The target is a G domain-containing protein from Pseudorhodoferax sp. Leaf265.

Target sequence: MKTVLALSGSSNRGKSTTLNLVIDLLKAAYPHAQVEERRYKVDRTFVLVIDGRKVGVETQGDPASRLPTSLKRFVDAGCEVIVCACRSYGATTQSVEDLATRDYAIQWFAKDRSDHVADQARDNADVAKRIFEAVHRALDE

Starting binder, a minibinder of 89 residues: MSDDLSPEEKAELLEEFKDWAVEYYGDDPEELRQILEDPDEDVPGDALAAAYVLARLGEISEEEAAAVYEREANSGNMDVRIIAALLAQ

The two are predicted to dock like this:
């Protein structure tokens, strides 16, 4: 089953950092898989190819950013699992919701704003682990 | 379908755009002018962000920036349309 794993929330909640951790976890878990990656500042557009099966990750979910284009490219490339960030409203959220018309099941993740800076890194890592485990489950199904 | 955002959501959208533009577009006027003249089709807000940052740096006039904002208010991307309209006020 095709799946999109969408991390929603405002840009100040560590979404890019969290999804970059997901990419790092995926690279560590599949060290021999083919990687296609484009970097721009703190964000990445990433595709992992495991025995012909594709996982796409777009870390940037800011308003007016490349997210809609990346999602279209992941669909056209045949990605079985897509990981992205988005807002709770607006064009980025709509782009994720539109994937349901392309037979993607949508699994939503949310990240609350941390009360303390020290908690933010732990919260990012916890959410990244949950998303990474969801990628694993989607690939095993 | 929800085409309307609340005033609070629009304000938040605008502030997040400004933060993104300042972070991602840097402060080199020559590079920003290149983006404004030949925006990346893959980034719906590319021209809008370049114009905003150039105006913030004092490298284009407010009138030049407003012309870009007015044009981008016709974008196919809802977030770009809303942000551009707010900047054009």
């Amino acid at each position: 089953m095709k799946t999109v794993l969408a991390l929603s929330g405002s840009s100040n909640r560590g979404k890019s950092t969290t999804l970059n951790l997901v990419i790092d976890l995926l690279k560590a878990a599949y060290p021999h898989a083919q990687v296609e990656e484009r970097r721009y500042k703190v964000d990445r557009t990433f595709v992992l190819v495991i025995d012909g099966r594709k996982v796409g990750v777009e870390t940037q979910g800011d308003p007016a950013s490349r997210l809609p284009t990346s999602l279209k490219r992941f669909v056209d490339a045949g990605c079985e699992v897509i990981v992205c960030a988005c807002r709770s409203y607006g064009a980025t959220t709509q782009s994720v919701e539109d994937l349901a018309t392309r037979d993607y099941a949508i699994q939503w993740f949310a990240k609350d704003r941390s009360d303390h800076v020290a908690d933010q890194a732990r919260d990012n890592a916890d959410v990244a682990k949950r998303i990474f485990e969801a990628v694993h489950r989607a690939l095993d199904e | 379908m929800s085409d309307d955002l609340s005033p609070e959501e629009k304000a938040e959208l605008l502030e997040e755009f400004k933060d993104w533009a300042v972070e991602y577009y840097g402060d080199d006027p020559e590079e920003l002018r290149q983006i404004l003249e030949d925006p990346d089709e893959d980034v719906p807000g590319d021209a809008l962000a370049a114009a905003y940052v150039l105006a913030r740096l004092g490298e284009i006039s407010e009138e030049e920036a407003a012309a870009v904002y007015e044009r981008e208010a016709n974008s196919g991307n809802m977030d770009v349309r809303i942000i551009a309209a707010l900047l054009a006020q």

The structures here are predicted, and the outcomes are computed from those predictions; neither has been measured.

The first mutant combines p.Leu5Lys + p.Asp79Ser, and the calculation strongly disfavors it relative to the running best, here the starting binder, which is kept. In that binder, Leu5 lies in the loop before helix 1 and packs against the target's Tyr89. Asp79, on helix 5, contacts the target's Pro63, Gly90 and Ala91, and its side chain hydrogen-bonds to the backbone of Ala91. The mutant's predicted complex is too uncertain for its new contacts to be read. One plausible reason is that lysine puts a charge where a greasy side chain met an aromatic ring, but the two mutations are not separated.

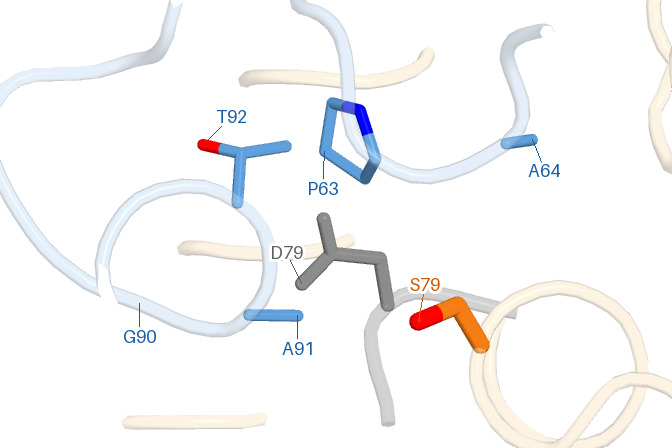
Close-up of p.Asp79Ser, with the old side chain in gray, the new one in orange and target residues including Pro63, Gly90 and Ala91 in blue. Here and below, any dashes link polar atoms that lie close in one sampled model; the discussion ignores those that don't recur across predictions.

The second mutant carries p.Asp42Tyr + p.Met78Pro. It is neither favored nor disfavored by the calculation, so the starting binder remains the running best. Asp42, in a loop, forms a salt bridge with the target's Arg73, and its backbone hydrogen-bonds to Thr69. Tyr42 loses the salt bridge but keeps the backbone bond, and its side chain now lies against Arg66, Thr69 and Arg73. On helix 5, residue 78 exchanges a contact with the target's Gly90 for one with Ala91. The added tyrosine contact may offset the lost charge pairing.

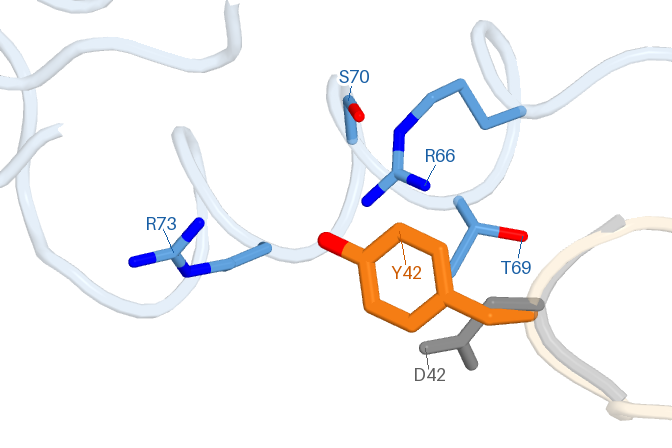
Close-up of p.Asp42Tyr beside the target's Arg66, Thr69 and Arg73.

With p.Glu9Phe + p.Asn77Asp, the calculation again finds no real difference, and neither mutation is carried forward. Residue 9, on helix 1, packs on the target's Tyr89 both as glutamate and as phenylalanine. Residue 77, in the loop before helix 5, makes only marginal contact with the target before and after. Elsewhere, the binder's Leu13 gains a contact with Arg87 and Met78 gains one with Ala91, while Trp20 loses its packing on Ala64 but hydrogen-bonds to the backbone of Pro63. These small exchanges are consistent with a level result.

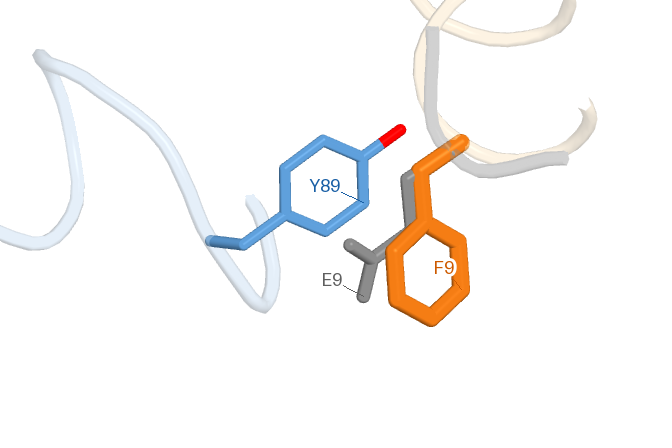
Close-up of p.Glu9Phe beside the target's Tyr89.

The mutant p.Glu12Thr + p.Met78Val is disfavored by the calculation, and the running best stands. Glu12, on helix 1, forms a salt bridge with the target's Arg87 and a hydrogen bond with Tyr89. Thr12 retains only a slight contact with Tyr89. Val78 shifts its packing from Gly90 to Ala91. The likelier cause is at position 12, where a short, uncharged side chain cannot pair with an arginine, although the contribution of Val78 is not isolated.

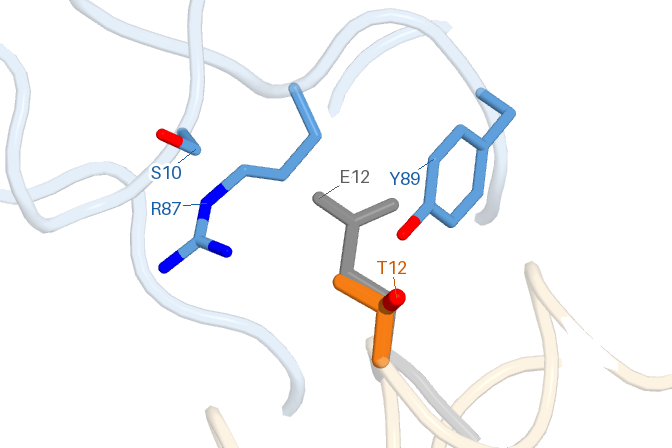
Close-up of p.Glu12Thr beside the target's Arg87 and Tyr89.

Next come p.Glu16Arg + p.Val43Ala, a pair that is favored by the calculation and becomes the new running best. Glu16, on helix 1, packs on the target's Ser10, Ser11, Pro63 and Arg87 and forms a salt bridge with Arg87. Arg16 pairs instead with Asp62 and packs on Asn12 and Pro63, though it sits near the like-charged Arg87. In the loop at position 43, alanine reduces valine's packing on Arg66 to a faint contact. The binder's Leu13 also gains Tyr89, and its Glu23 gains a salt bridge with the target's Arg13. Pairing with Asp62 may outweigh the nearby like charge, but the share of each mutation is unknown.

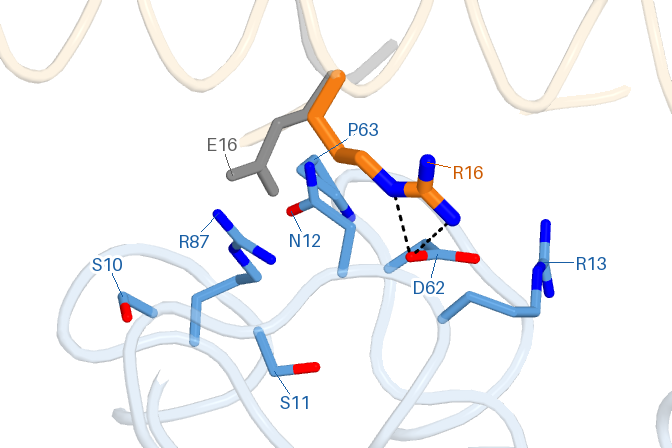
Close-up of p.Glu16Arg beside the target's Asn12, Asp62, Pro63 and Arg87.

Against this updated binder, p.Arg16Leu + p.Val80Met is strongly disfavored by the calculation, and both mutations are dropped. Arg16 holds the salt bridge with the target's Asp62, while Val80, on helix 5, packs on Ala64. No dependable arrangement is predicted for the mutant, so its replacement contacts cannot be described. Leucine cannot form a salt bridge with Asp62, which may contribute; the longer methionine at position 80 could matter as well.

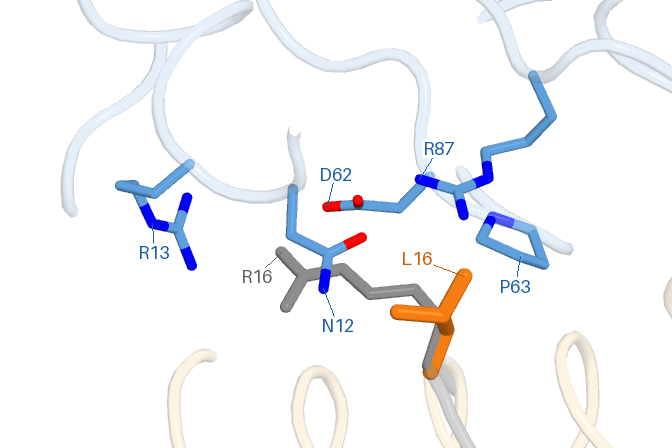
Close-up of p.Arg16Leu, laid onto the earlier design's pose, near the target's Asn12, Asp62, Pro63 and Arg87.

The calculation also strongly disfavors p.Leu5Pro + p.Leu13Lys, leaving the running best unchanged. Both leucines contact the target's Tyr89, Leu5 from the loop and Leu13 from helix 1, and Leu13 also packs on Pro63. The prediction gives no trustworthy placement for either new side chain. Lysine brings a positive charge to a largely nonpolar contact, which is a reasonable suspect, but proline at position 5 changes at the same time.

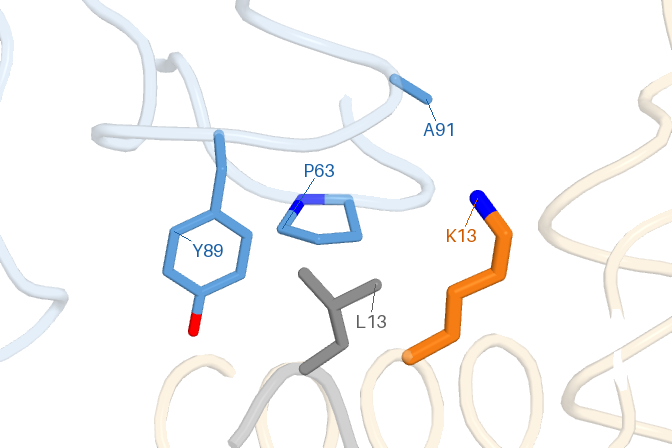
Close-up of p.Leu13Lys near the target's Pro63 and Tyr89.

For p.Arg16His + p.Asp79Val, the verdict is strongly disfavored, and the running best is retained. Arg16 has its salt bridge with the target's Asp62. Asp79 packs on Pro63, Ala64, Gly90 and Ala91, and its side chain hydrogen-bonds to the backbone of Ala64 and Ala91. The mutant's interface is not predicted with enough confidence to say what replaces these contacts. Valine's side chain cannot hydrogen-bond, so that loss may weigh heavily, though histidine's effect cannot be separated from it.

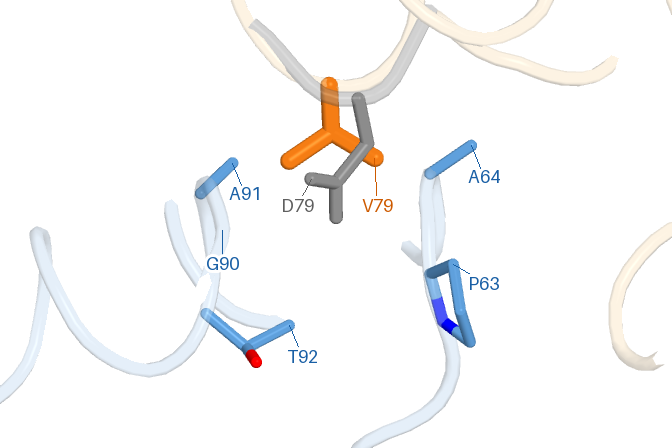
Close-up of p.Asp79Val, laid onto the earlier design's pose, near the target's Pro63, Ala64, Gly90 and Ala91.

The mutant with p.Trp20Ile + p.Asn77Tyr is likewise strongly disfavored by the calculation and is not kept. Trp20, on helix 1, packs on the target's Gln60, Asp62 and Ser65, and its side chain hydrogen-bonds to the backbone of Pro63. Asn77 is only lightly in contact with the target. Reliable contacts are lacking for the mutant. Isoleucine is smaller than tryptophan and cannot supply the hydrogen bond, a likely handicap, but the much larger tyrosine at position 77 may also interfere.

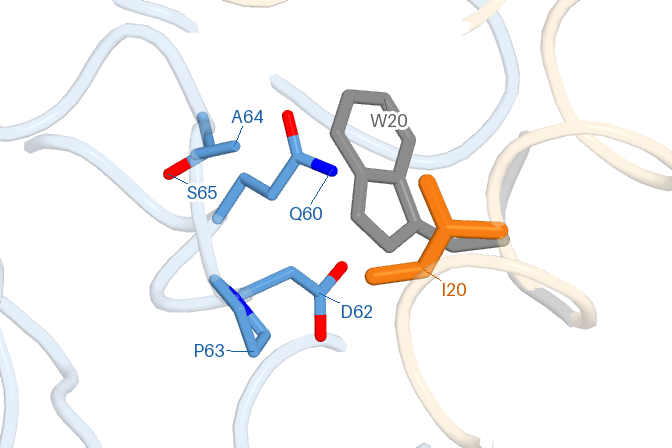
Close-up of p.Trp20Ile, laid onto the earlier design's pose, near the target's Gln60, Asp62, Pro63 and Ser65.

When p.Arg16Glu + p.Asp42Tyr are introduced, the mutant is disfavored by the calculation, though less severely than the one before it, and the running best holds. Glu16 exchanges the salt bridge with the target's Asp62 for one with Arg87, and its side chain hydrogen-bonds to the backbone of Ser11. Tyr42 has no lasting contact with the target, so the links to Thr69 and Arg73 disappear. Trp20 loses its packing on Gln60 and Ser65, and Phe17 its packing on Ala64. The net loss of contacts fits the result, without showing which mutation is responsible.

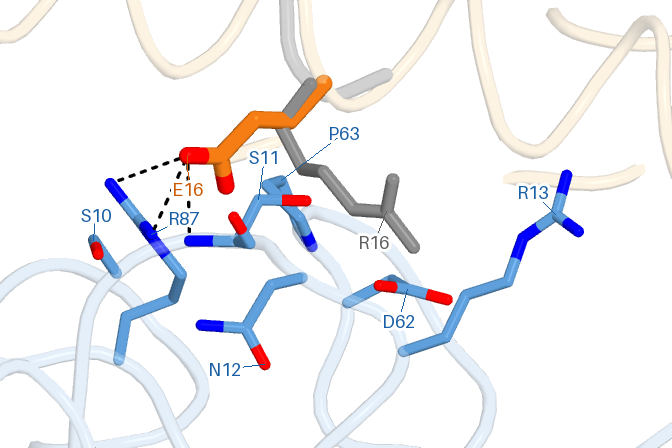
Close-up of p.Arg16Glu beside the target's Ser11, Asp62, Pro63 and Arg87.

The pair p.Leu13Phe + p.Asp79Glu is strongly disfavored by the calculation, so Leu13 and Asp79 stay. Leu13 packs on the target's Pro63 and Tyr89, while Asp79 makes its side-chain hydrogen bonds to the backbone of Ala64 and Ala91. How the mutant would sit on the target is left unresolved. Glutamate keeps the charge of aspartate but is longer, so side-chain length may matter here; phenylalanine's extra bulk at position 13 is an equally open explanation.

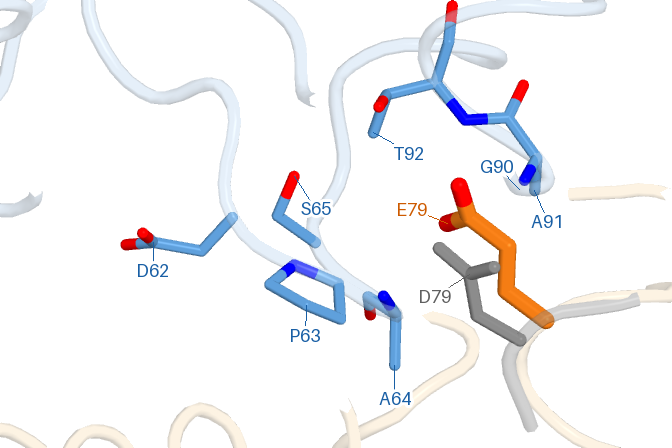
Close-up of p.Asp79Glu, laid onto the earlier design's pose, near the target's Pro63, Ala64, Gly90 and Ala91.

In p.Tyr24Trp + p.Asp79Ser, the calculation finds a strongly disfavored mutant, and the running best carries on. Tyr24, on helix 1, packs on the target's Tyr40, Lys41, Val42, Asp43 and Gln60 and hydrogen-bonds to Asp43. The predicted complex does not settle, leaving the new contacts unknown. Tryptophan is bulkier and lacks tyrosine's hydroxyl group, which may disturb this polar contact, but Ser79 enters at the same time.

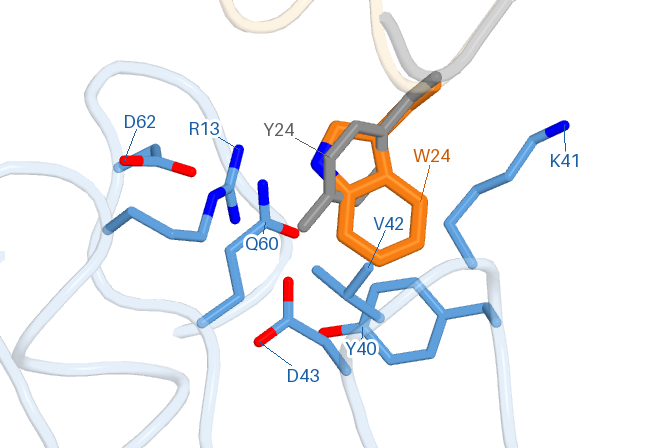
Close-up of p.Tyr24Trp, laid onto the earlier design's pose, near the target's Tyr40, Lys41, Asp43 and Gln60.

The combination p.Glu12Trp + p.Met78Thr is strongly disfavored by the calculation, and the running best is not replaced. Here the contacts can be read. Trp12 packs on the target's Arg87 and Tyr89 but gives up the salt bridge and hydrogen bond of Glu12. Thr78 only grazes Ala91. The whole binder shifts: Leu5 loses Tyr89, and Trp20 loses Gln60 and Ser65. Tryptophan's bulk may drive the shift, at the expense of contacts elsewhere.

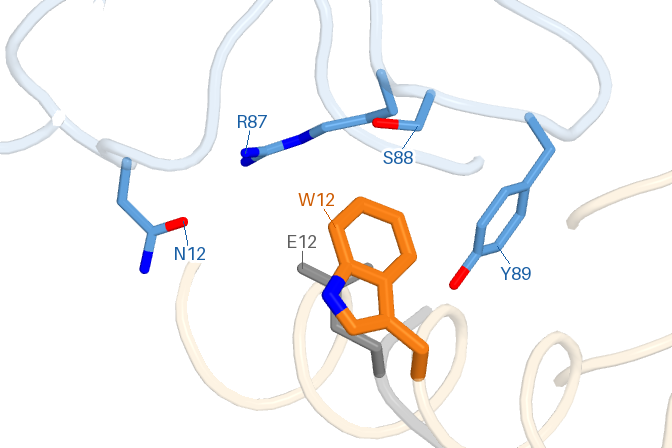
Close-up of p.Glu12Trp beside the target's Arg87 and Tyr89.

With p.Tyr24Phe + p.Val80Ile, the mutant is strongly disfavored by the calculation, and Tyr24 and Val80 are retained. Tyr24 has its hydrogen bond to the target's Asp43, and Val80 packs on Ala64. The new interface cannot be modelled with confidence. Phenylalanine keeps the aromatic ring but not the hydroxyl, so the lost hydrogen bond is a sensible suspect; the effect of isoleucine remains untested alone.

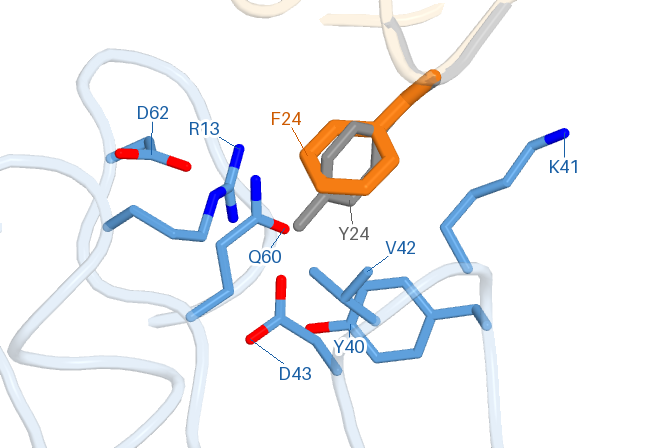
Close-up of p.Tyr24Phe, laid onto the earlier design's pose, near the target's Tyr40, Lys41, Asp43 and Gln60.

The neighboring mutations p.Glu12Phe + p.Leu13Thr are favored by the calculation, and this mutant becomes the running best. Phe12 gives up the polar contacts with the target's Arg87 and Tyr89 and packs on Ser11 and Asn12. Thr13 keeps leucine's contact with Pro63, loses Tyr89 and gains a hydrogen bond to Arg87. The binder shifts, bringing Glu9 into contact with Ser11, including hydrogen bonds, and moving Arg16 away from the like-charged Arg87. Phe17 loses Ala64. Relief of that repulsion may help, but the pair cannot be divided into separate contributions.

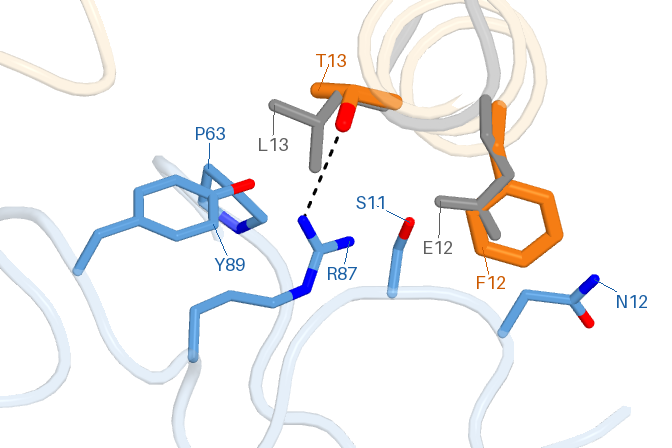
Close-up of p.Glu12Phe and p.Leu13Thr, with the old binder laid onto the new pose, beside the target's Ser11, Asn12, Pro63 and Arg87.

From this binder, p.Thr13Leu + p.Asp42Tyr is strongly disfavored by the calculation, and the running best is unchanged. Thr13 packs on the target's Pro63 and hydrogen-bonds to Arg87. Asp42 packs on Pro68 and Thr69 and hydrogen-bonds to Thr69 through its own backbone. The mutant yields no interface firm enough to interpret. Leucine cannot hydrogen-bond to Arg87 through its side chain, which may matter next to Phe12, but Tyr42 shares the uncertainty.

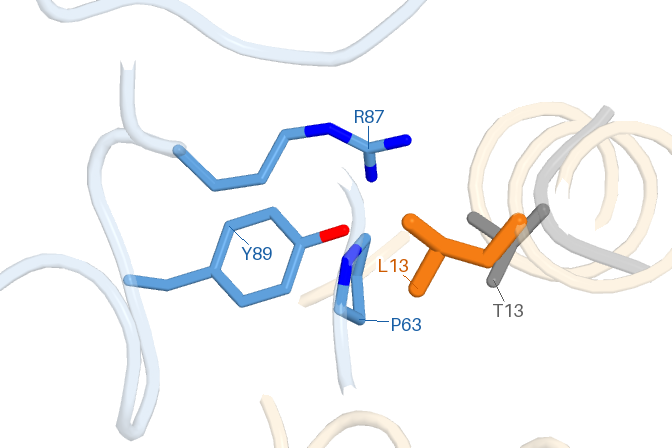
Close-up of p.Thr13Leu, laid onto the earlier design's pose, near the target's Pro63 and Arg87.

The overall best is therefore the binder carrying p.Glu12Phe + p.Leu13Thr + p.Glu16Arg + p.Val43Ala, which the calculation strongly favors over the starting binder.

Final binder: MSDDLSPEEKAFTLERFKDWAVEYYGDDPEELRQILEDPDEDAPGDALAAAYVLARLGEISEEEAAAVYEREANSGNMDVRIIAALLAQ

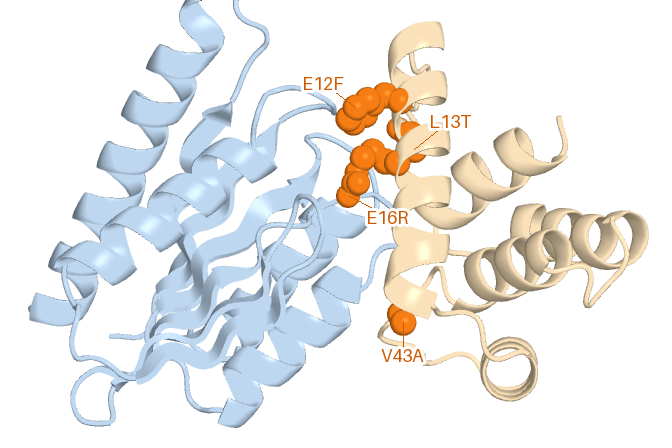
The whole final complex, with the target in pale blue, the binder in pale orange and the side chains that differ from the start shown as orange spheres.

Taken together, the predictions favor a binder whose helix 1 carries most of the interface, supported by the loop at positions 42 to 45 and the start of helix 5. Position 16 favors arginine, which in the final model pairs with the target's Asp43 and Asp62; leucine, histidine and glutamate all fare worse there, each alongside another mutation. Positions 12 and 13 are best treated as a pair: phenylalanine against Ser11 and Asn12, with threonine reaching Pro63 and Arg87. An aromatic residue at position 12 is not enough, since tryptophan beside Leu13 is strongly disfavored.

The predictions also favor keeping Trp20 for its broad packing, Tyr24 for its ring and hydroxyl together, and Asp79 for its hydrogen bond to the target's backbone. Serine, valine and glutamate at position 79 all accompany strongly disfavored results, though never alone. Leu5 suits Tyr89 better than lysine or proline appears to, with the same caution. Glu9 contacts Ser11 and Arg87 in the final model, but phenylalanine there was neutral in the starting binder. At position 42, tyrosine ranges from neutral to strongly disfavored depending on its companions, so aspartate is the safer choice. What to avoid, on this evidence, is a positive charge against Pro63 and Tyr89, the loss of polar groups that meet Asp62, Asp43 or the backbone of Ala91, and added bulk that shifts helix 1 without new contacts to repay it.